Q: The target is a DUF1830 domain-containing protein from an unclassified Pseudanabaena: MSKRCLCQYRNLERSVRVVRAASDKNCYIERSVFPQQYFVFWATRDTTLEVFSSLSAHLLLEDRISCDRLEVGEGDRDVF

The starting antibody Fv, with chains H: and L: each numbered sequentially, is: VH: EVQLQQSGAELVKPGASVKLSCTASGFTYNNYFIHWVKQRPEKGLEWIGRIIMGFDYTKYDPKFQDKATITADTSSNTAYLQLSSLTSEDTAVYYCAGREYGSLFYWGQGTTLTVSS VL: DIQMTQSPASLSASVGETVTITCRASGNINFSVAWYQQKQGKSPQLLVYNADNLADGVPSRFSGSGSGTQYSLKINSLQPEDFGSYYCQHDSNGRLTFGGGTKLEIK

Predicted starting complex, target first:
């Protein structure tokens, strides 16, 4: 089993983002994250967080972020 | 409605330690932030540190790293600020402030700490 | 390591005047600014979050603006209850930085 890490995502944009990831054991992570809002979650280090914006009832993929780059214990540095 | 209730005023001697408490109610989600802020007259607001409730992760301002210890009891929704080796410079009002999803901060009423011989 | 420089440190104004308080950050803070009012002997109260969003119950004579490194709080048509201290605040990945404050006094 891949080791889990505690991750933190912050939406630094001026509009809502939807984030998605599959975690181990078929869990599905999906959350709307409003501007400047934090989302704290567990994930394996090899999980990718997909970040979407909303346009005319469609989700547009904006970013793919490896969850090891979102780890809280990694010096508590800002992640942009 | 979110409320943060802080423990009562403290009068302590130099060199002692004190533990202040902040009990939260009314948050919708299980994980939220509790920050601790110091205010001396004429010095404004100084951030001490924060804890992520539910995850027991802390971050401190380097200025307070050897002075303050932040802990929590998640089952009682209570955060604690312990201050060690007290001096007159520690005399201040101490606030807790909470943040959930979104950007709204909620403040406790403050706890007055007086360090006096 | 973001520093917040708030100006002016003190301000005297009359009821009915319009005043502006400014915070300058040492780097781009991406609208991560809140503004607080603190009356003597009370805890801070949120006025504006996310740079320009008015908090619930705050009168519309308060407004926030800015971008990049410079942000402002404007108070139109000052009322007697608006006198007190004002603080800006930045949140950088859970680390809070406060401006030095502005004491707003009645003239």

A: All structures and binding outcomes here are computed, and none is measured.

Q: The first variant combines L:S32N in CDR-L1 with L:N93K and L:G94T in CDR-L3. The start has no reliable pose, so the old contacts are unknown. Does this weaken the interaction with the target?

A: Yes, the predicted interaction weakens. The pose remains uncertain, so contacts offer no explanation, and the start remains the running best.

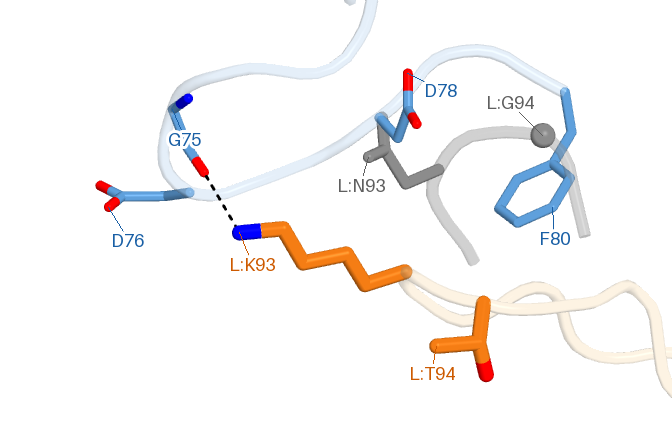
L:N93K and L:G94T near target Gly75, Asp76, Asp78 and Phe80, with the old binder laid onto the new pose, old side chains gray, new ones orange and target residues blue. Throughout, dashed lines are the polar contacts of just the one model drawn; a bond that most other predictions lack is treated as absent in the text.

Q: Do H:Y101R in CDR-H3 and L:S92T, also at positions with unknown contacts, strengthen or weaken the complex?

A: Neither, as modelled. No convincing pose emerges, and the pair is dropped.

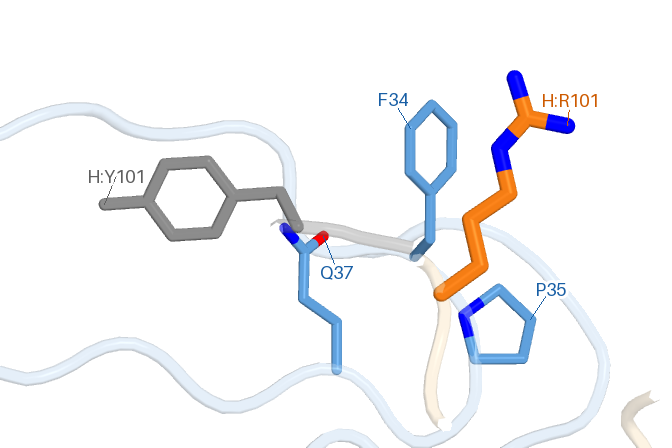
H:Y101R near target Phe34, Pro35 and Gln37, with the old binder laid onto the new pose.

Q: L:D91S and L:S92Q replace CDR-L3 neighbours whose contacts are likewise undefined. Do they disrupt association?

A: Yes, predicted association suffers. A negative charge is removed, but without a settled pose its role is unclear. The start stands.

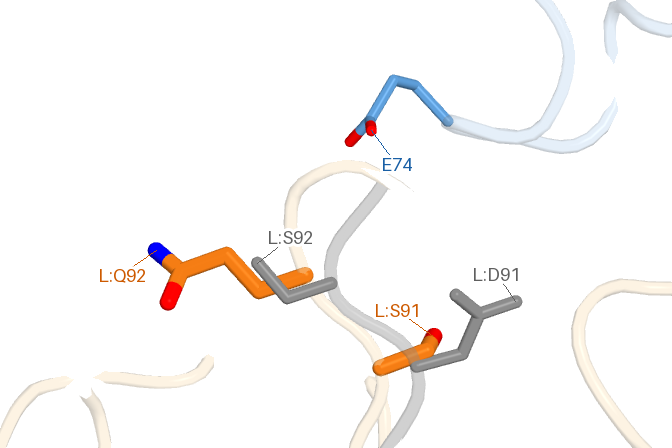
L:D91S and L:S92Q near target Glu74, with the old binder laid onto the new pose.

Q: H:F33L in CDR-H1 and H:Y101I make two aromatic residues aliphatic, neither with known partners. Does the interaction weaken?

A: Yes, it is predicted to weaken. The binder still lacks a dependable placement to explain why, and neither replacement is kept.

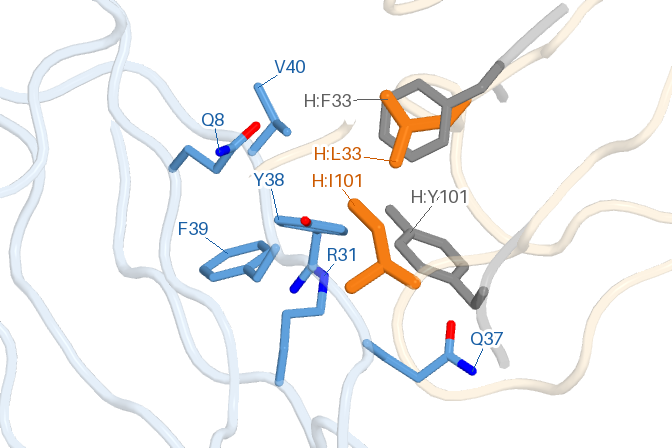
H:Y101I and H:F33L with target Gln8, Arg31, Gln37, Tyr38, Phe39 and Val40.

Q: H:R99Q in CDR-H3 comes with L:G94N, again with no old contacts to go on. Is the complex stronger or weaker?

A: Much stronger in the prediction, and a defined pose appears. L:Asn94 lies against target Tyr38 and hydrogen-bonds to it through its own backbone, while H:Gln99 grazes the same residue. Losing a positive charge may ease the approach to a face bearing target Arg10, though either replacement could be responsible. This becomes the running best.

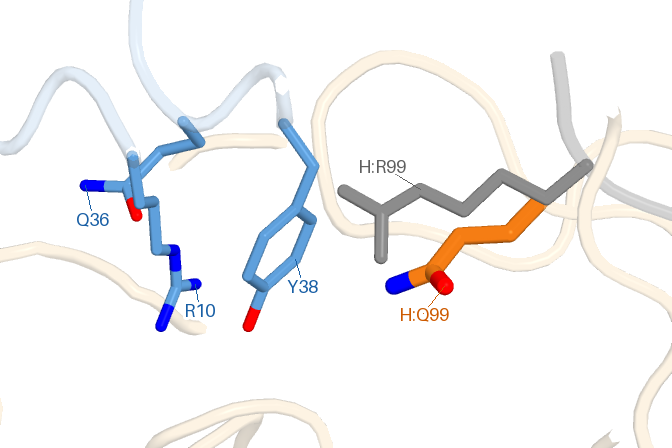
H:R99Q with target Arg10, Gln36 and Tyr38.

Q: On that background come H:Y29F in CDR-H1 and H:Y101I. H:Tyr29 has no lasting target contact, and H:Tyr101 rests on target Phe34 and Gln37. Is association disrupted?

A: No, predicted association improves, and both are carried forward. H:Phe29 stays clear of the target, and H:Ile101 only brushes target Pro35, Gln36 and Gln37. The gains lie elsewhere: L:Asn30 meets target Phe80, L:Asn93 meets Arg77, and L:Ser92 hydrogen-bonds to the Asp78 backbone. The benefit may come from better seating of the light chain.

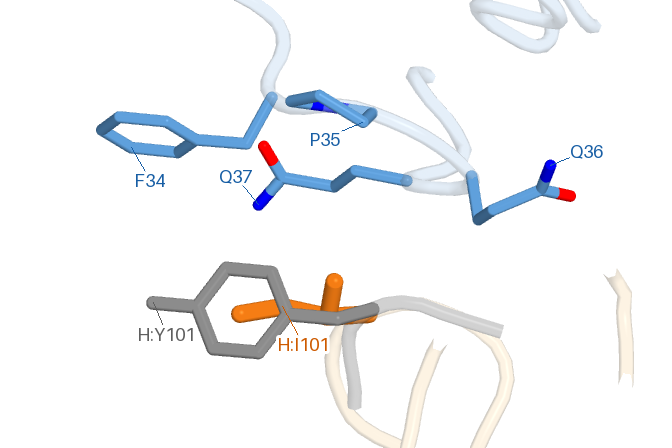
H:Y101I with target Phe34, Pro35, Gln36 and Gln37.

Q: H:F29Y restores a hydroxyl to a residue out of contact. L:N30G removes a CDR-L1 asparagine that touches target Phe80 and forms backbone-involving hydrogen bonds with Leu12 and Gln36. Does the pair weaken the interaction?

A: Yes, the modelled interaction weakens, so the running best holds. H:Tyr29 reaches target Arg31, and L:Gly30 just skims Phe80. L:Phe31 gains target Leu12, Glu13 and Pro35, but L:Asn50 loses Gln36 and L:Asp91 stops packing on Arg10 and Tyr38. Those losses may outweigh the gains, though the two replacements cannot be separated.

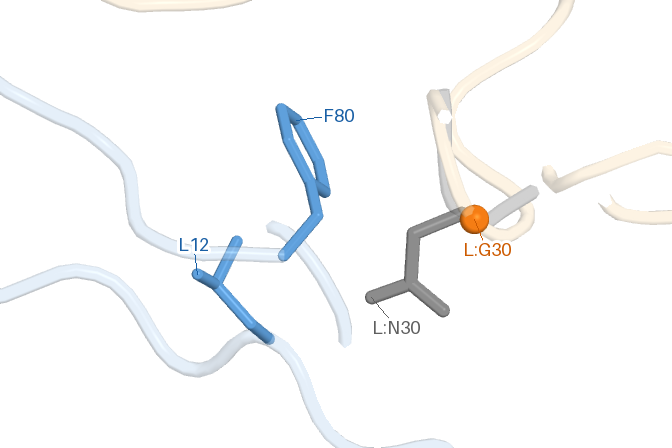
L:N30G with target Leu12 and Phe80.

Q: Next are H:F33H, L:N28D and L:S92Q. H:Phe33 covers target Tyr38 and Val40, L:Asn28 grazes Phe80, and L:Ser92 bonds to the Asp78 backbone. Do they strengthen or weaken the complex?

A: They weaken it in the model and are discarded. The pose shifts: H:His33 keeps only target Tyr38, L:Asp28 disengages, and L:Gln92 trades its hydrogen bond for a faint contact with Arg10. L:Asn94 gains a bond to target Gln8, while L:Asn30 leaves Phe80. Histidine plausibly suits the hydrophobic patch less well, and glutamine may be too long to replace serine.

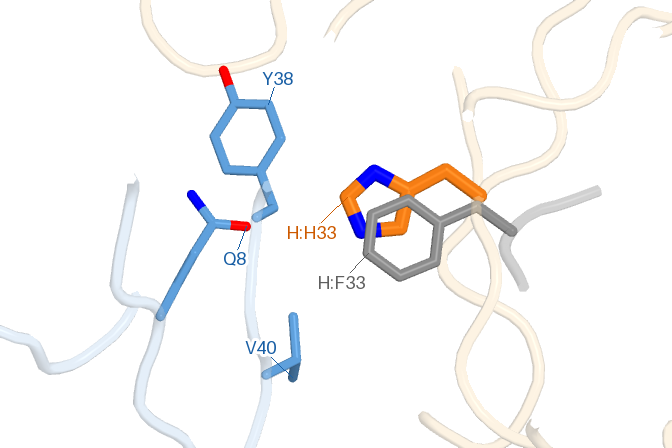
H:F33H with target Gln8, Tyr38 and Val40.

Q: Take L:S32P with L:N93S. L:Ser32 hydrogen-bonds to target Arg10. L:Asn93 bonds to target Gln8 and the Gly75 backbone, uses its own backbone to bond to Tyr38 and Asp78, and lies against Asp76 and Arg77. Is association disrupted?

A: Yes, severely in the prediction, and the pair is rejected. No reliable pose survives. Proline lacks the hydroxyl and restricts the backbone, while serine may be too short for the asparagine's network, so either could contribute.

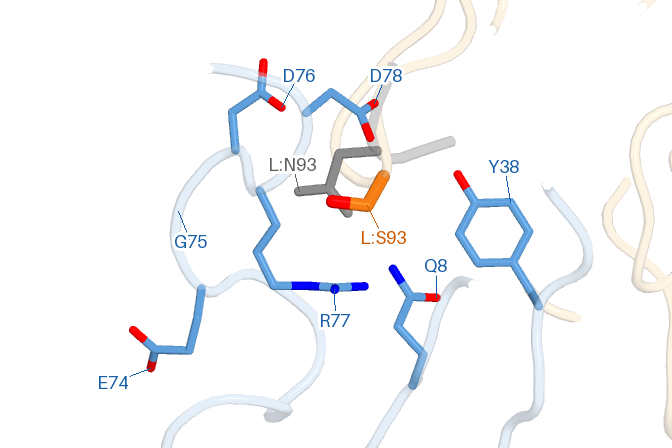
L:N93S with target Gln8, Tyr38, Glu74, Gly75, Asp76, Arg77 and Asp78.

Q: H:I101M replaces the isoleucine brushing target Pro35 through Gln37, and L:N93T alters that same asparagine. Does the interaction weaken?

A: No, the predicted interaction is essentially unaffected, and the running best stays. H:Met101 reaches target Phe34, while L:Thr93 touches Asp76 and hydrogen-bonds to Asp78. H:Gly102 and L:Ser92 gain backbone bonds to target Gln36 and Tyr38, as L:Asp91, L:Ser92 and L:Asn94 each give up some contact. The exchanges appear to balance.

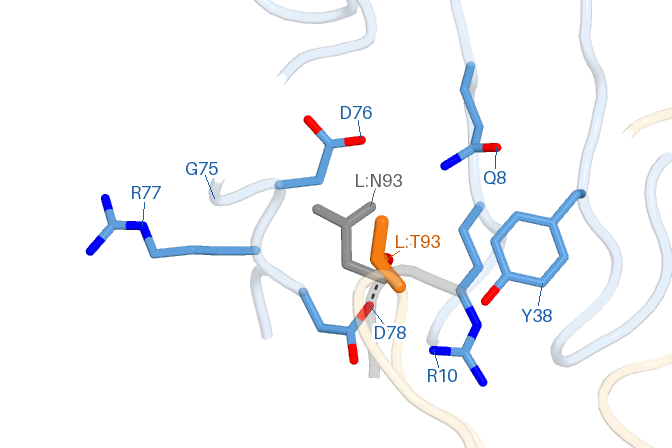
L:N93T with target Gln8, Arg10, Tyr38, Gly75, Asp76, Arg77 and Asp78.

Q: Now consider H:F33E, H:F55V and L:N93V. H:Phe33 covers target Tyr38 and Val40, H:Phe55 in CDR-H2 covers Leu6, Val40 and Trp42, and L:Asn93 holds its polar network. Is the complex stronger or weaker?

A: Far weaker as computed, with no trustworthy pose, so none is kept. Charge on a hydrophobic patch, a lost ring and a lost amide are all plausible causes. Valine is shaped like the tolerated threonine, but its side chain cannot hydrogen-bond.

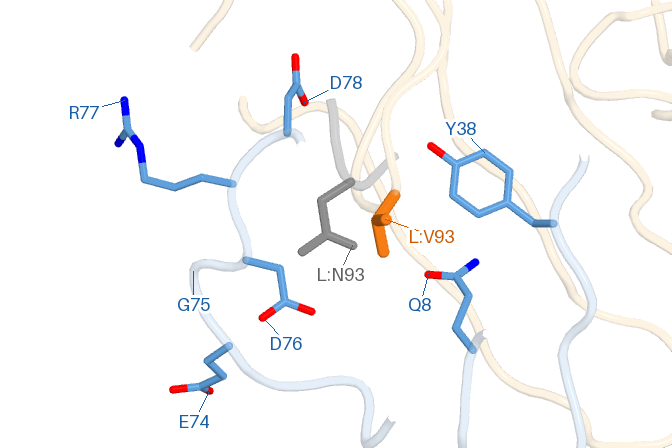
L:N93V with target Gln8, Tyr38, Glu74, Gly75, Asp76, Arg77 and Asp78.

Q: H:G102A, L:S32D and L:D52N come together. H:Gly102 skims target Gln36, L:Ser32 bonds to Arg10, and L:Asp52 in CDR-L2 forms a salt bridge with Arg14. Do they disrupt association?

A: Yes, modelled association declines, and the running best is unchanged. H:Ala102 grazes target Pro35. L:Asp32 forms a salt bridge with Arg10 and touches Gln36, and H:Lys59 pairs with Asp76. However, L:Asn52 keeps only a hydrogen bond to target Arg14, L:Ser92 loses Asp78, and L:Asn30 loses Phe80 and its bond to Gln36. The new charge pairs apparently fail to repay these losses.

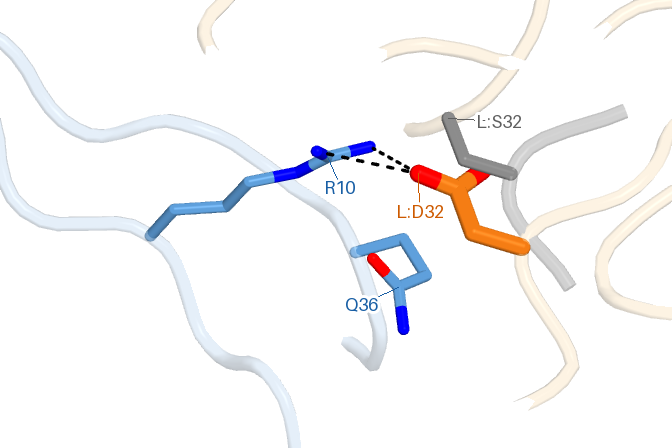
L:S32D with target Arg10 and Gln36.

Q: What about H:T58S in CDR-H2, H:I101Y and L:N30G? H:Thr58 makes no regular contact, H:Ile101 brushes target Pro35 through Gln37, and L:Asn30 engages Leu12, Gln36 and Phe80. Does the interaction weaken?

A: No, the predicted interaction tightens, giving a new running best. H:Ser58 stays out of contact and L:Gly30 skims target Phe80, while H:Tyr101 rests on Phe34 and Gln37 again. H:Gly102 bonds backbone to backbone with target Gln36, L:Asn28 bonds to the Phe80 backbone, and L:Phe31 meets Leu12. The ring and the glycine may help their neighbours settle. Both also appear in weaker designs, so context seems to matter.

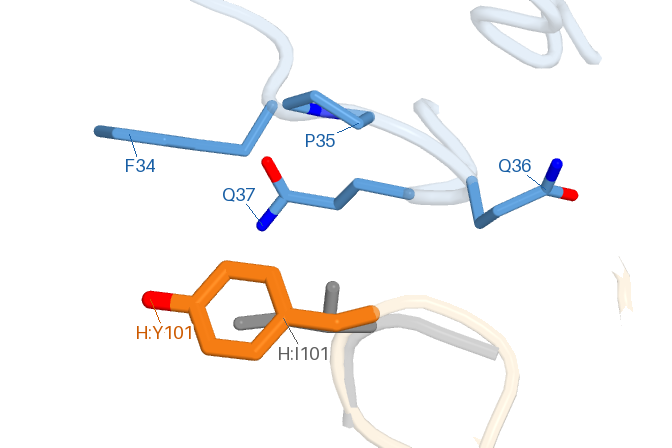
H:I101Y with target Phe34, Pro35, Gln36 and Gln37.

Q: H:F55I changes the ring on target Leu6, Val40 and Trp42, and H:S58H changes a serine that is out of contact. Do they strengthen or weaken the complex?

A: They are predicted to weaken it and are dropped. H:Ile55 keeps target Leu6 and Val40 but misses Trp42, and H:His58 grazes Val79. L:Asn28, L:Ser92 and L:Asn93 lose contacts with the target's C-terminal loop. The patch probably needs an aromatic ring's reach, though the histidine may share the blame.

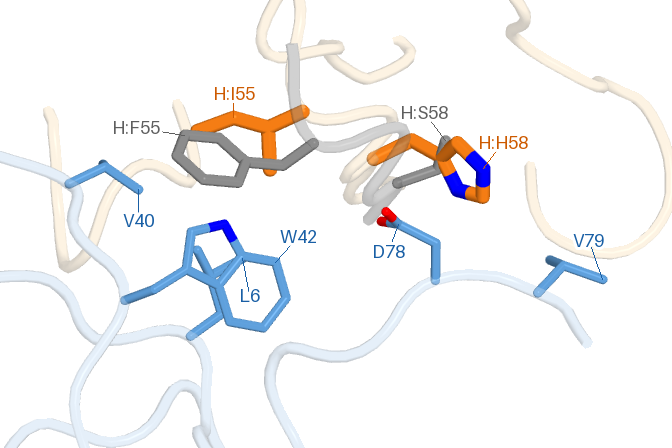
H:F55I and H:S58H with target Leu6, Val40, Trp42, Asp78 and Val79.

Q: H:F29Y and the CDR-H3 replacement H:L104I alter residues with no persistent target contact. Is association disrupted?

A: Yes, predicted association falls, and neither is adopted. H:Tyr29 again touches target Arg31, and H:Ile104 remains out of contact. H:Gly102 loses its bond to target Gln36, and L:Asp91 its packing on Arg10. Both variants restoring this tyrosine fare worse, suggesting an indirect cost to the fit, although neither tests it alone.

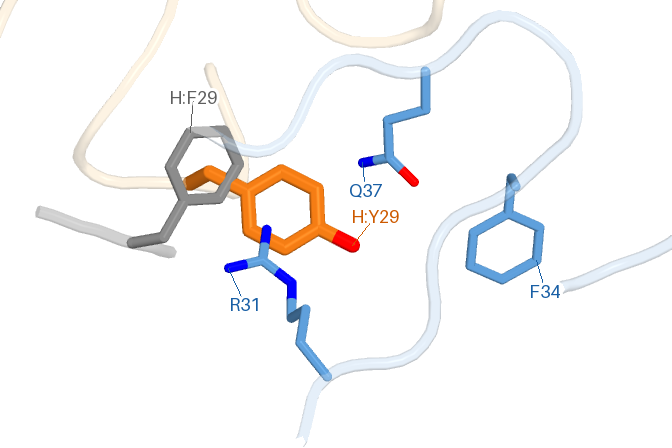
H:F29Y with target Arg31, Phe34 and Gln37.

Q: L:D52Q changes the salt-bridge partner of target Arg14. L:N93L changes the residue now hydrogen-bonding with target Gln8, Asp76 and Asp78 and touching Arg77. Does the interaction weaken?

A: Yes, greatly in the prediction, so both are discarded. L:Gln52 hardly reaches target Arg14. L:Leu93 lies against target Arg10, Tyr38 and Gly75, with a backbone bond to Tyr38, while L:Asn28, L:Ser32 and L:Ser92 lose contacts with Phe80 or Asp78. Hydrophobic packing seems a poor substitute for the polar anchors removed.

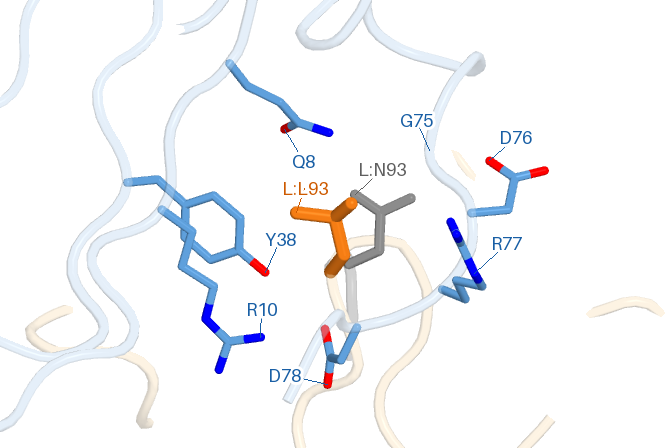
L:N93L with target Gln8, Arg10, Tyr38, Gly75, Asp76, Arg77 and Asp78.

Q: Which design is best overall?

A: The one carrying H:Y29F, H:T58S, H:R99Q, L:N30G and L:G94N. It is predicted to bind far better than the start, with moderate confidence in its interface: VH: EVQLQQSGAELVKPGASVKLSCTASGFTFNNYFIHWVKQRPEKGLEWIGRIIMGFDYSKYDPKFQDKATITADTSSNTAYLQLSSLTSEDTAVYYCAGQEYGSLFYWGQGTTLTVSS VL: DIQMTQSPASLSASVGETVTITCRASGNIGFSVAWYQQKQGKSPQLLVYNADNLADGVPSRFSGSGSGTQYSLKINSLQPEDFGSYYCQHDSNNRLTFGGGTKLEIK

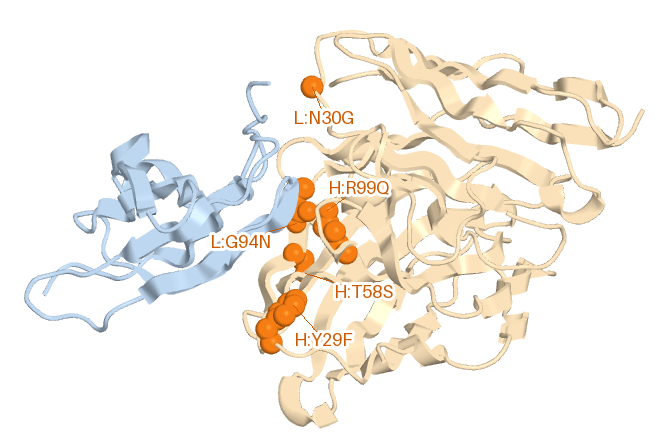
The whole final complex, with the target pale blue, the binder pale orange and side chains that differ from the start as orange spheres.

Q: What does this target want from a binder?

A: The predictions favor aromatic rings at H:Phe33 and H:Phe55, covering target strand residues Leu6, Tyr38, Val40 and Trp42, with H:Tyr57 alongside. H:Tyr101 and L:Phe31 cover the loops around target Phe34 and Leu12, though H:101 tolerates other side chains.

They also favor acids at L:Asp91 and L:Asp52 facing target Arg10 and Arg14, and small polar residues at L:Ser32, L:Ser92 and L:Asn93 to engage Arg10 and the Asp76 to Phe80 loop. H:Gln99 and L:Asn94, beside target Tyr38, together bring the largest predicted gain.

Since every variant combines replacements, single-position lessons remain inferences. The predictions argue against shrinking or charging those heavy-chain phenylalanines, neutralizing the acids, putting a hydrophobic residue at L:93 or proline at L:32, and restoring tyrosine at H:29.